# Reshaping a nanobody against TusB

The surface this nanobody covers on TusB, a sulfur transfer complex subunit from Pasteurellaceae, spans helices, strands and loops, mixing many acidic side chains with aromatic and aliphatic ones.

Target sequence: MLYTFSQAVYDKNELNRYFQYMNEDDAVVLWQDGVLLAIKETDLLAESKAPIYVLDTDVQARGLVDLINDNWLISSDDLTELTNEVTPQFAL

Starting binder: QVQLVESGGGLVQAGGSLRLSCAASGYKSRLHIMGWFRQAPGKEREGVAAMHIYARGKLYADSVKGRFTISRDKGKNTVYLQMDSLKPEDTATYYCAAGSSLSLSADWDHWGQGTQVTVSS

In silico complex, binder last:
């Protein structure tokens, strides 16, 4: 399952529950304001079983390039490929 | 399960070039990290290069930086290792691997059978 997070703030208990049930076959995409989770939830993301992707254009638009793990940055073209390969999508 | 098949190994003279290919099959939606390792006779297996499939991250061993380039072919499920300015010290069996963490020293989940690269002086 592809989990897409578009908001900067989520209920902490709900967020923890999603990451608890994820596995290595899932993936996480942080986009729009959701890119802020990459700096606000560093411990949670570090323990994620699912790989973490952060949309590079949304990071750049918010001036966050120096604050976010560069290895997680995904381009729009690569994100399109990822969304075709990891299904279904669960938008949050 | 993912299956990995290497190709492109062979004999080359020092200063020459080779391009290794790794064809991946199976659940490619779970292939997020791929890499190349090598093992010379009498030595431990060492990480050479690794990359994220969908994200920016790439790593190279210091001994190959500037000479080797890891890449992928979108839509063909193939990862490449372009090896330029080859040295006799690069002689080894080269293995393709797939894993979940971008590292040259971590345990990796899936391995190919290997392809021989021999660099003559």
């Amino acid at each position: 399952m592809l989990y897409t997070f578009s908001q900067a703030v989520y209920d902490k208990n709900e967020l923890n529950r999603y990451f608890q049930y994820m596995n290595e076959d899932d993936a996480v995409v942080l986009w729009q304001d959701g890119v802020l989770l990459a700096i606000k939830e560093t411990d949670l993301l570090a323990e994620s079983k699912a790989p973490i992707y952060v949309l590079d254009t949304d990071v750049q638009a918010r001036g966050l390039v120096d604050l976010i793990n560069d290895n997680w940055l995904i381009s729009s073209d690569d994100l399109t490929e990822l969304t075709n390969e990891v299904t279904p999508q669960f938008a949050l | 399960q993912v299956q990995l098949v290497e190709s492109g190994g062979g004999l080359v003279q020092a200063g020459g070039s080779l391009r290794l290919s790794c064809a991946a099959s199976g659940y490619k939606s779970r292939l997020h990290i791929m890499g190349w390792f090598r093992q010379a006779p009498g030595k431990e297996r060492e990480g050479v290069a690794a990359m994220h499939i969908y994200a920016r991250g790439k790593l190279y061993a210091d001994s190959v930086k500037g000479r080797f380039t890891i890449s992928r072919d979108k839509g063909k499920n193939t990862v490449y290792l372009q090896m330029d300015s080859l040295k006799p010290e690069d002689t080894a069996t080269y293995y393709c691997a797939a894993g979940s963490s971008l590292s040259l020293s971590a345990d990796w989940d899936h391995w190919g059978q290997g392809t021989q690269v021999t660099v003559s002086s």

All structures and outcomes here are computed predictions, and none has been checked by experiment. Each candidate modifies the parent, the best design so far. Changes always refer to the binder, and numbering runs sequentially along each chain, without an antibody scheme.

## p.His32Gln

Does p.His32Gln, in CDR1, raise predicted binding?

Result: It doesn't; binding is about flat. Glutamine keeps histidine's contact with target Pro51 but loses the packing and hydrogen bond with target Tyr53. New contacts from binder Ser29 to the target Asp25 backbone, and from binder Arg30 to target Glu24, may compensate. The parent stays.

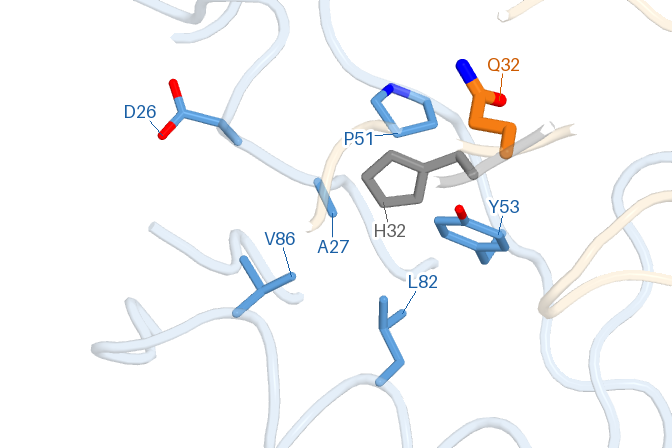
p.His32Gln near target Pro51 and Tyr53, with the old side chain gray, the new one orange and target residues blue. Each close-up shows one of several predicted models, with close polar atoms joined by dashes; the description keeps to bonds found in a majority of the models.

## p.Lys28Arg

Is p.Lys28Arg, in CDR1, an upgrade or a downgrade?

Result: Neither; it is a predicted sideways move, and lysine stays. Lysine forms a salt bridge with target Glu85, whereas arginine finds no lasting partner, suggesting that the bridge contributes little in this parent.

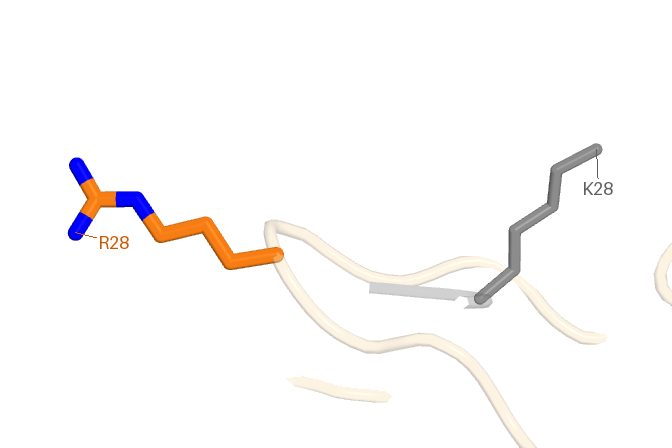
p.Lys28Arg, with the old binder overlaid on the new pose.

## p.Leu102Phe

Can you order p.Leu102Phe, in CDR3, without worrying about losing binding?

Result: Yes, binding is expected to hold steady. Either side chain rests against target Asn71, and the aromatic ring finds nothing extra. Leucine stays.

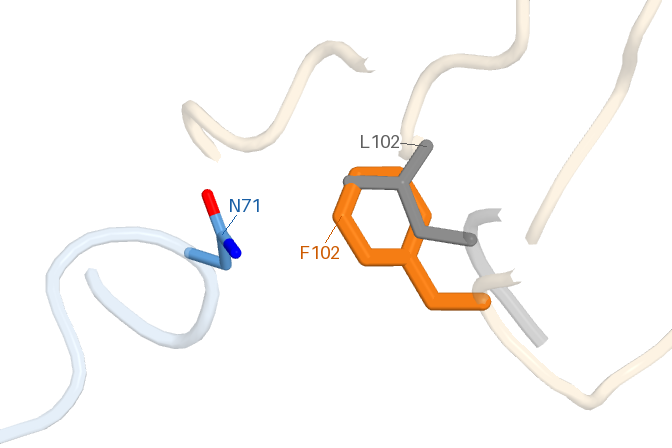
p.Leu102Phe beside target Asn71.

## p.His32Val, p.Tyr54Asn and p.Arg56Phe

With p.His32Val in CDR1 and p.Tyr54Asn and p.Arg56Phe in CDR2, would binding remain the same?

Result: No, predicted binding falls sharply, and the candidate cannot be placed reliably. In the parent, binder Tyr54 lies against target Tyr53, Glu81 and Leu82, while binder Arg56 forms salt bridges with target Asp56 and Asp70. Both go along with the histidine, so no single change takes the blame.

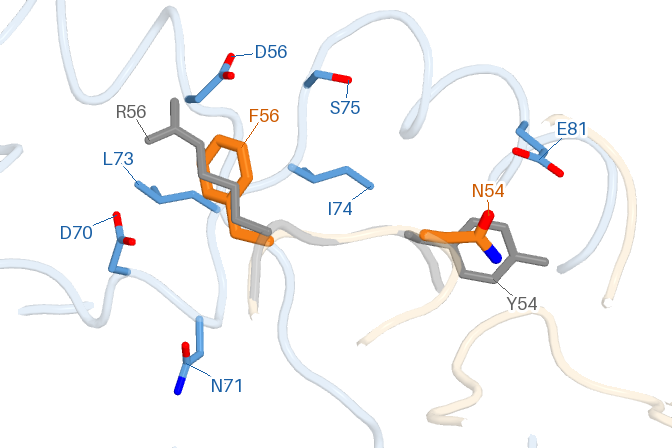
p.Tyr54Asn and p.Arg56Phe, overlaid on the parent's pose near target Asp56, Asp70 and Glu81.

## p.Ala55Asn

Does p.Ala55Asn, in CDR2, raise binding?

Result: It doesn't; it lowers predicted binding. Asparagine keeps alanine's contact with target Tyr53, reaches target Trp72 and hydrogen-bonds to the backbone of target Ile52 and Asn71. Binder Gly57 gains a backbone bond too. However, binder His52 lets go of target Asn71, and binder His32 stops packing against target Tyr53. The larger residue may gain its contacts at its neighbours' expense.

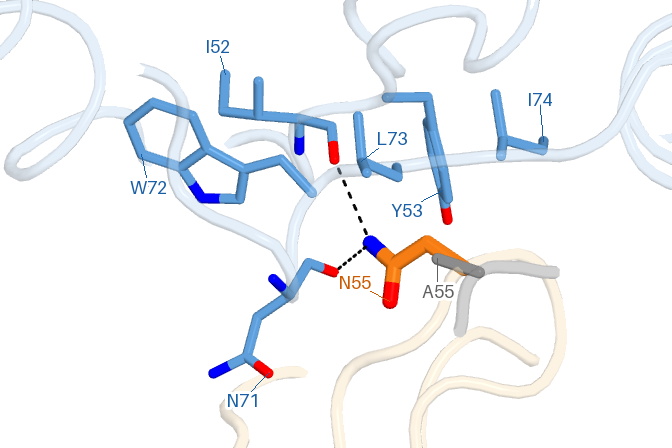
p.Ala55Asn among target Ile52, Tyr53, Asn71 and Trp72.

## p.Tyr54Arg

For binding to TusB, is p.Tyr54Arg an upgrade or a downgrade?

Result: A large predicted downgrade, with no dependable binding position. Arginine might seem suited to target Glu81, but a flexible, charged chain probably cannot replace the ring's packing against target Tyr53 and Leu82.

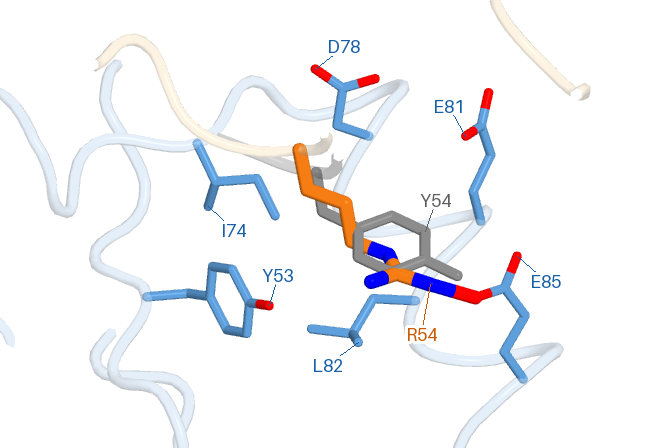
p.Tyr54Arg near target Tyr53, Glu81 and Leu82.

## p.Ser29Arg, p.Tyr54Ser and p.Ala55Asn

Can you order p.Ser29Arg, p.Tyr54Ser and p.Ala55Asn together without risking binding?

Result: No, modelled binding drops steeply, and the docking becomes uncertain. Binder Ser29, in CDR1, only grazes target Glu85 and Val86 in the parent. The lost ring and the already unfavorable asparagine are likelier causes, though this candidate cannot separate them.

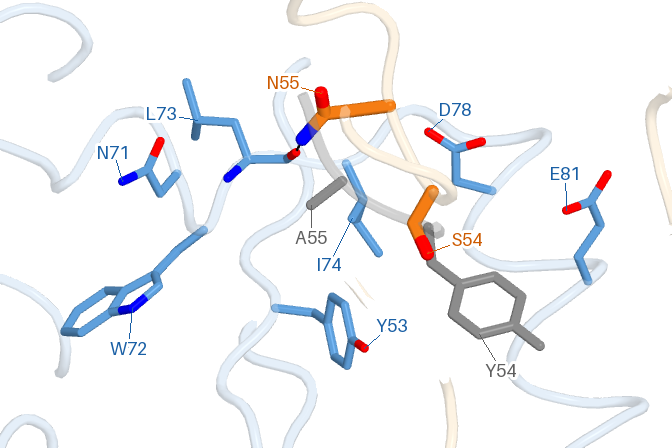
p.Ala55Asn and p.Tyr54Ser near target Tyr53, Trp72 and Glu81.

## p.Tyr54Leu, p.Ala55Ile and p.Arg56Ser

If p.Tyr54Leu, p.Ala55Ile and p.Arg56Ser were the only differences from the parent, would binding remain the same?

Result: No, it is predicted to decrease greatly, and no convincing complex emerges. CDR2 simultaneously loses an aromatic ring, gains bulk beside target Tyr53 and gives up the charge facing target Asp56 and Asp70. Any of these could contribute.

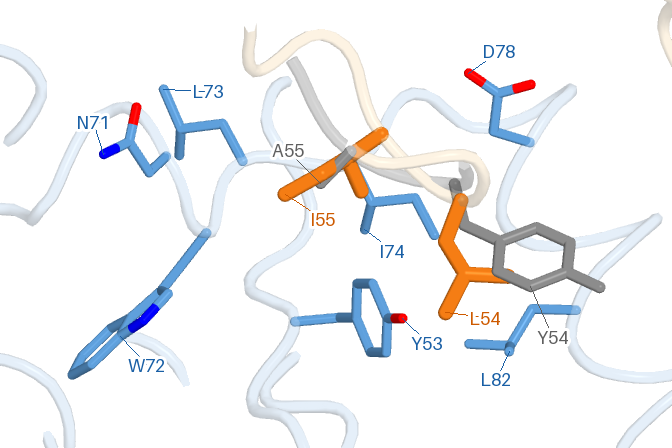
p.Ala55Ile and p.Tyr54Leu, overlaid on the parent's pose near target Tyr53, Trp72 and Leu82.

## p.Arg56Thr

Does p.Arg56Thr alone raise binding?

Result: It doesn't; computed binding is far lower, with no settled pose. Besides its salt bridges, arginine lies against target Leu73 and shares a backbone hydrogen bond with it. Threonine, short and neutral, presumably cannot engage the target's aspartates.

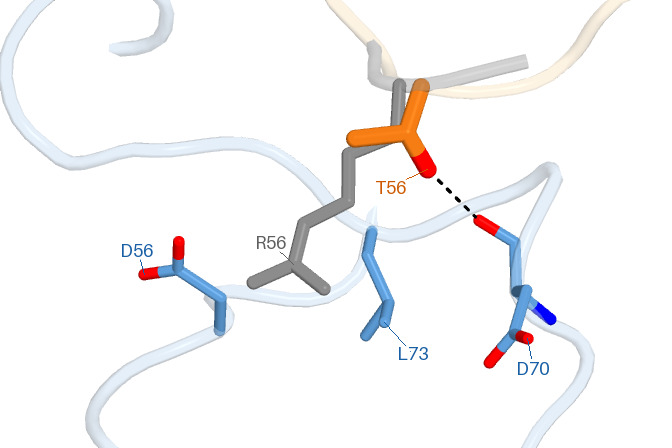
p.Arg56Thr near target Asp56, Asp70 and Leu73.

## p.Lys28Thr, p.Ala55Ile and p.Arg56Ser

Is combining p.Lys28Thr, p.Ala55Ile and p.Arg56Ser an upgrade or a downgrade?

Result: A severe predicted downgrade, leaving the binder's placement unresolved. The charges that pair with target Glu85, Asp56 and Asp70 disappear, and a branched side chain replaces alanine. Earlier single changes cast more suspicion on binder positions 55 and 56 than on 28.

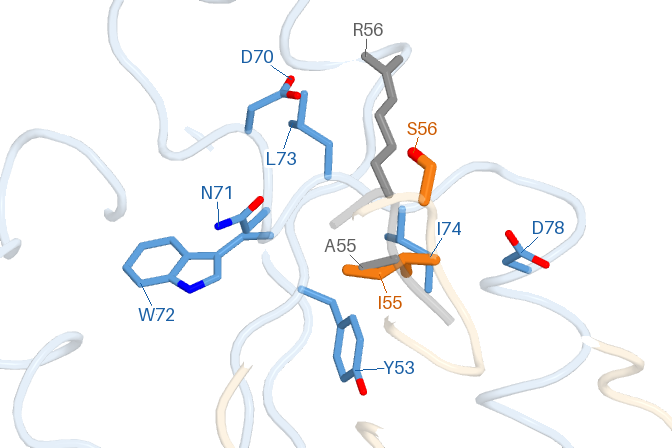
p.Ala55Ile and p.Arg56Ser, overlaid on the parent's pose near target Tyr53, Asp70 and Leu73.

## p.Arg56Glu

Can you order p.Arg56Glu without worrying about losing binding?

Result: No, binding is expected to drop heavily, and no trustworthy pose remains. Glutamate puts a negative charge where arginine pairs with target Asp56 and Asp70, probably turning attraction into repulsion.

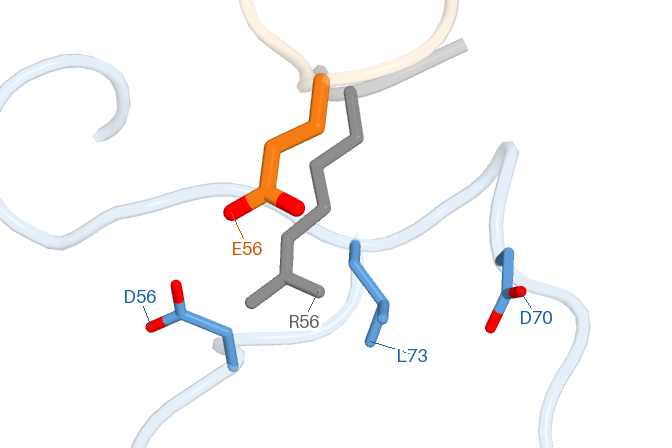
p.Arg56Glu near target Asp56, Asp70 and Leu73.

## p.Arg30Ser, p.His52Asn and p.Lys58Arg

With p.Arg30Ser in CDR1 and p.His52Asn and p.Lys58Arg in CDR2, would binding remain the same?

Result: No, predicted binding increases, and this candidate becomes the parent. Binder Ser30 hydrogen-bonds to target Asp25 in place of arginine's salt bridge. Binder Asn52 packs against and hydrogen-bonds to target Tyr53, whereas histidine engages target Asn71. That target residue now bonds backbone to backbone with binder Gly57 and is brushed by binder Arg58, where lysine has no stable contact. The credit belongs to the set.

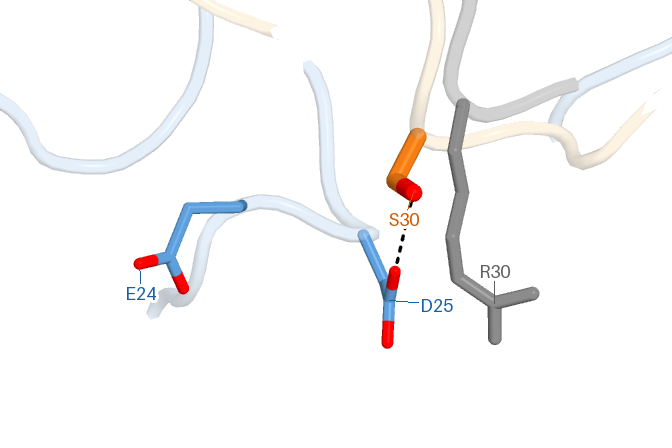
p.Arg30Ser beside target Glu24 and Asp25.

## p.Ser30Ala

Does p.Ser30Ala raise predicted binding?

Result: It does, and alanine is carried forward. The hydrogen bond to target Asp25 gives way to packing against target Glu85. Binder Ala55 also reaches target Trp72, and binder Ser100 meets target Glu24. Releasing the polar link may let the loops settle more favorably.

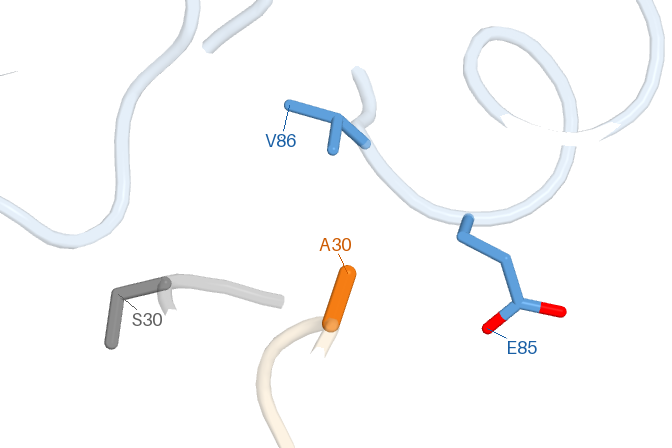
p.Ser30Ala near target Glu85 and Val86, with the old binder overlaid on the new pose.

## p.Arg56Met

Is p.Arg56Met an upgrade or a downgrade?

Result: A predicted downgrade. Methionine preserves the packing and backbone hydrogen bond with target Leu73 and touches target Asp56, but forms no salt bridges. A long side chain seems to do part of arginine's job, with charge supplying the rest.

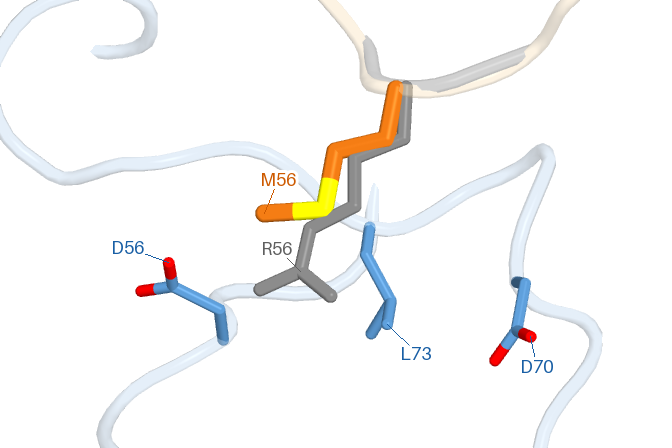
p.Arg56Met near target Asp56, Asp70 and Leu73.

## p.Tyr54Leu

Can you order p.Tyr54Leu by itself without risking binding?

Result: No, modelled binding drops sharply, with no clear bound arrangement. Leucine is hydrophobic but lacks tyrosine's reach, flat face and hydroxyl, so hydrophobicity alone appears insufficient against target Tyr53, Glu81 and Leu82.

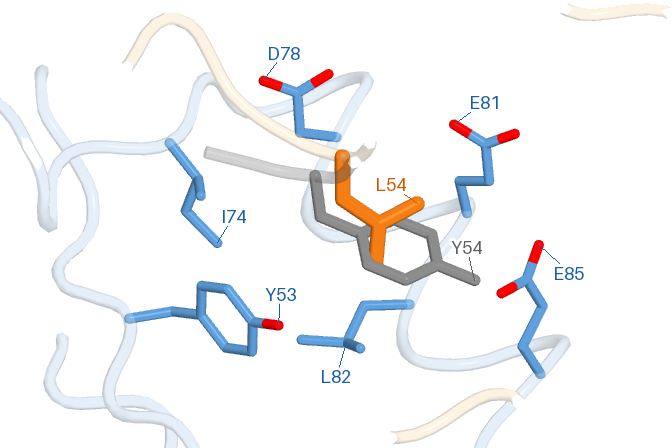
p.Tyr54Leu near target Tyr53, Glu81 and Leu82.

## p.Gly57Gln

If p.Gly57Gln, in CDR2, were the only difference from the parent, would binding remain the same?

Result: No, it is predicted to decrease. Glutamine touches and hydrogen-bonds to target Asn71, but glycine's backbone-to-backbone bond is lost. Binder Ala55 also leaves target Trp72, and binder Leu102 leaves target Asn71. Glycine may permit a loop shape that a side chain disturbs.

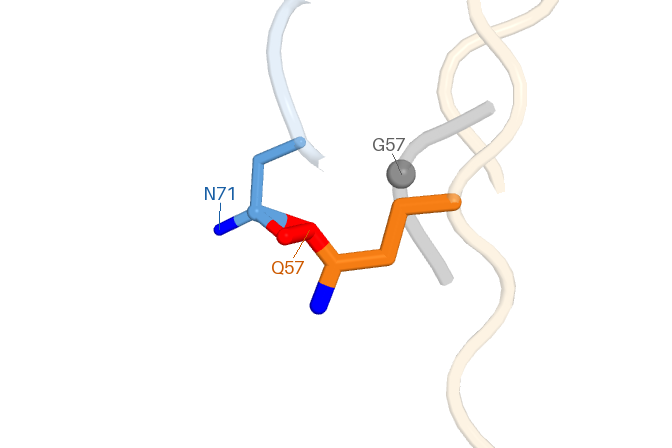
p.Gly57Gln beside target Asn71.

## p.Ala55His

Does p.Ala55His raise binding?

Result: It doesn't; it greatly lowers predicted binding and leaves the pose in doubt. Alanine's methyl group sits against target Tyr53 and Trp72, where a ring probably cannot fit. Limited room would also agree with the asparagine and isoleucine candidates.

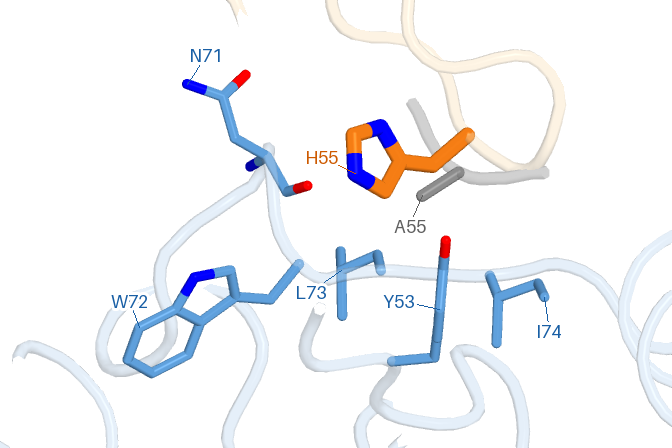
p.Ala55His near target Tyr53, Asn71 and Trp72.

## p.His32Gln on the current parent

With binder Ala30, Asn52 and Arg58 in place, is p.His32Gln an upgrade or a downgrade?

Result: A predicted upgrade, and the new parent. This time glutamine keeps the hydrogen bond to target Tyr53, still touches target Pro51 and adds a bond to the target Asp26 backbone. Binder Ile33 gains contact with target Pro51, and binder Lys28 regains its salt bridge with target Glu85. Binder Ala30, Ala55 and Gly75 lose contacts with target Glu85, Trp72 and Glu81, respectively. The value of this change apparently depends on its surroundings.

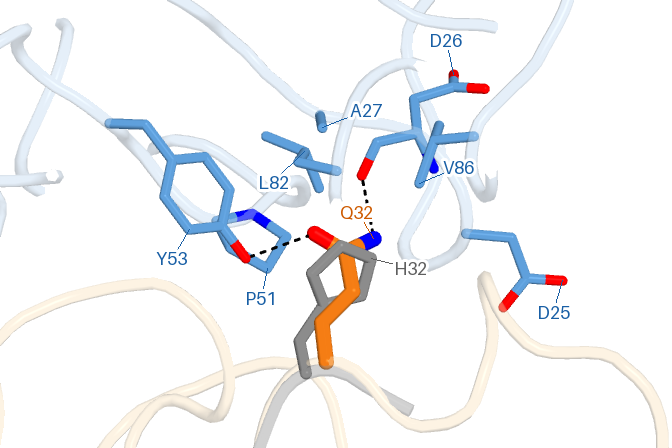
p.His32Gln near target Asp26, Pro51 and Tyr53.

## p.Tyr54Leu on the current parent

With binder Gln32 in place, can you order p.Tyr54Leu without worrying about losing binding?

Result: No, binding is expected to drop steeply, so the parent stays. The binder shifts, and leucine meets target Asp78, Glu81 and Leu82 but misses tyrosine's contacts with target Tyr53 and Glu85. Binder Lys28 loses its salt bridge. New contacts from binder Ser29 to target Glu85, and from binder Ala30 to target Tyr53 and Leu82, apparently cannot compensate.

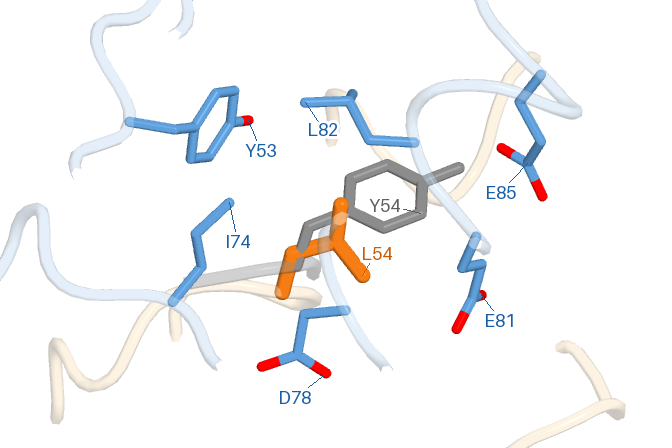
p.Tyr54Leu near target Tyr53, Asp78, Glu81 and Leu82.

## What TusB wants from a binder

The best design carries p.Arg30Ala, p.His32Gln, p.His52Asn and p.Lys58Arg. Its interface is confidently modelled, and it is predicted to bind far better than the start.

Final binder: QVQLVESGGGLVQAGGSLRLSCAASGYKSALQIMGWFRQAPGKEREGVAAMNIYARGRLYADSVKGRFTISRDKGKNTVYLQMDSLKPEDTATYYCAAGSSLSLSADWDHWGQGTQVTVSS

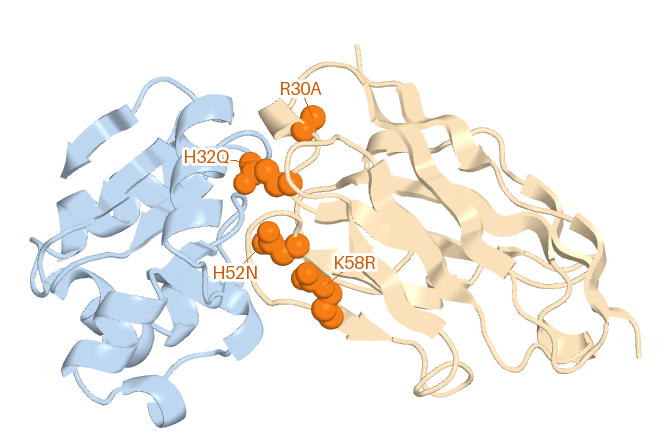
The final complex, with the target pale blue, the binder pale orange and side chains that differ from the start as orange spheres.

The predictions favor an interface carried by the binder's CDR2: aromatic Tyr54 against target Tyr53 and Leu82, small Ala55 beside it, long, positive Arg56 reaching target Asp56 and Asp70, and Gly57 bonding to the target Asn71 backbone. Around this core, they favor a small binder Ala30 and, in combination, the amides of binder Gln32 and Asn52 hydrogen-bonding to target Tyr53. Binder framework residues Arg72 and Lys74 pair with target Asp78, though neither is varied, while binder positions 28 and 102 tolerate the conservative changes tried.

The predictions argue against replacing the binder's ring at 54, enlarging 55 or 57, and removing or reversing the charge at 56, even when the substitute makes new contacts of its own.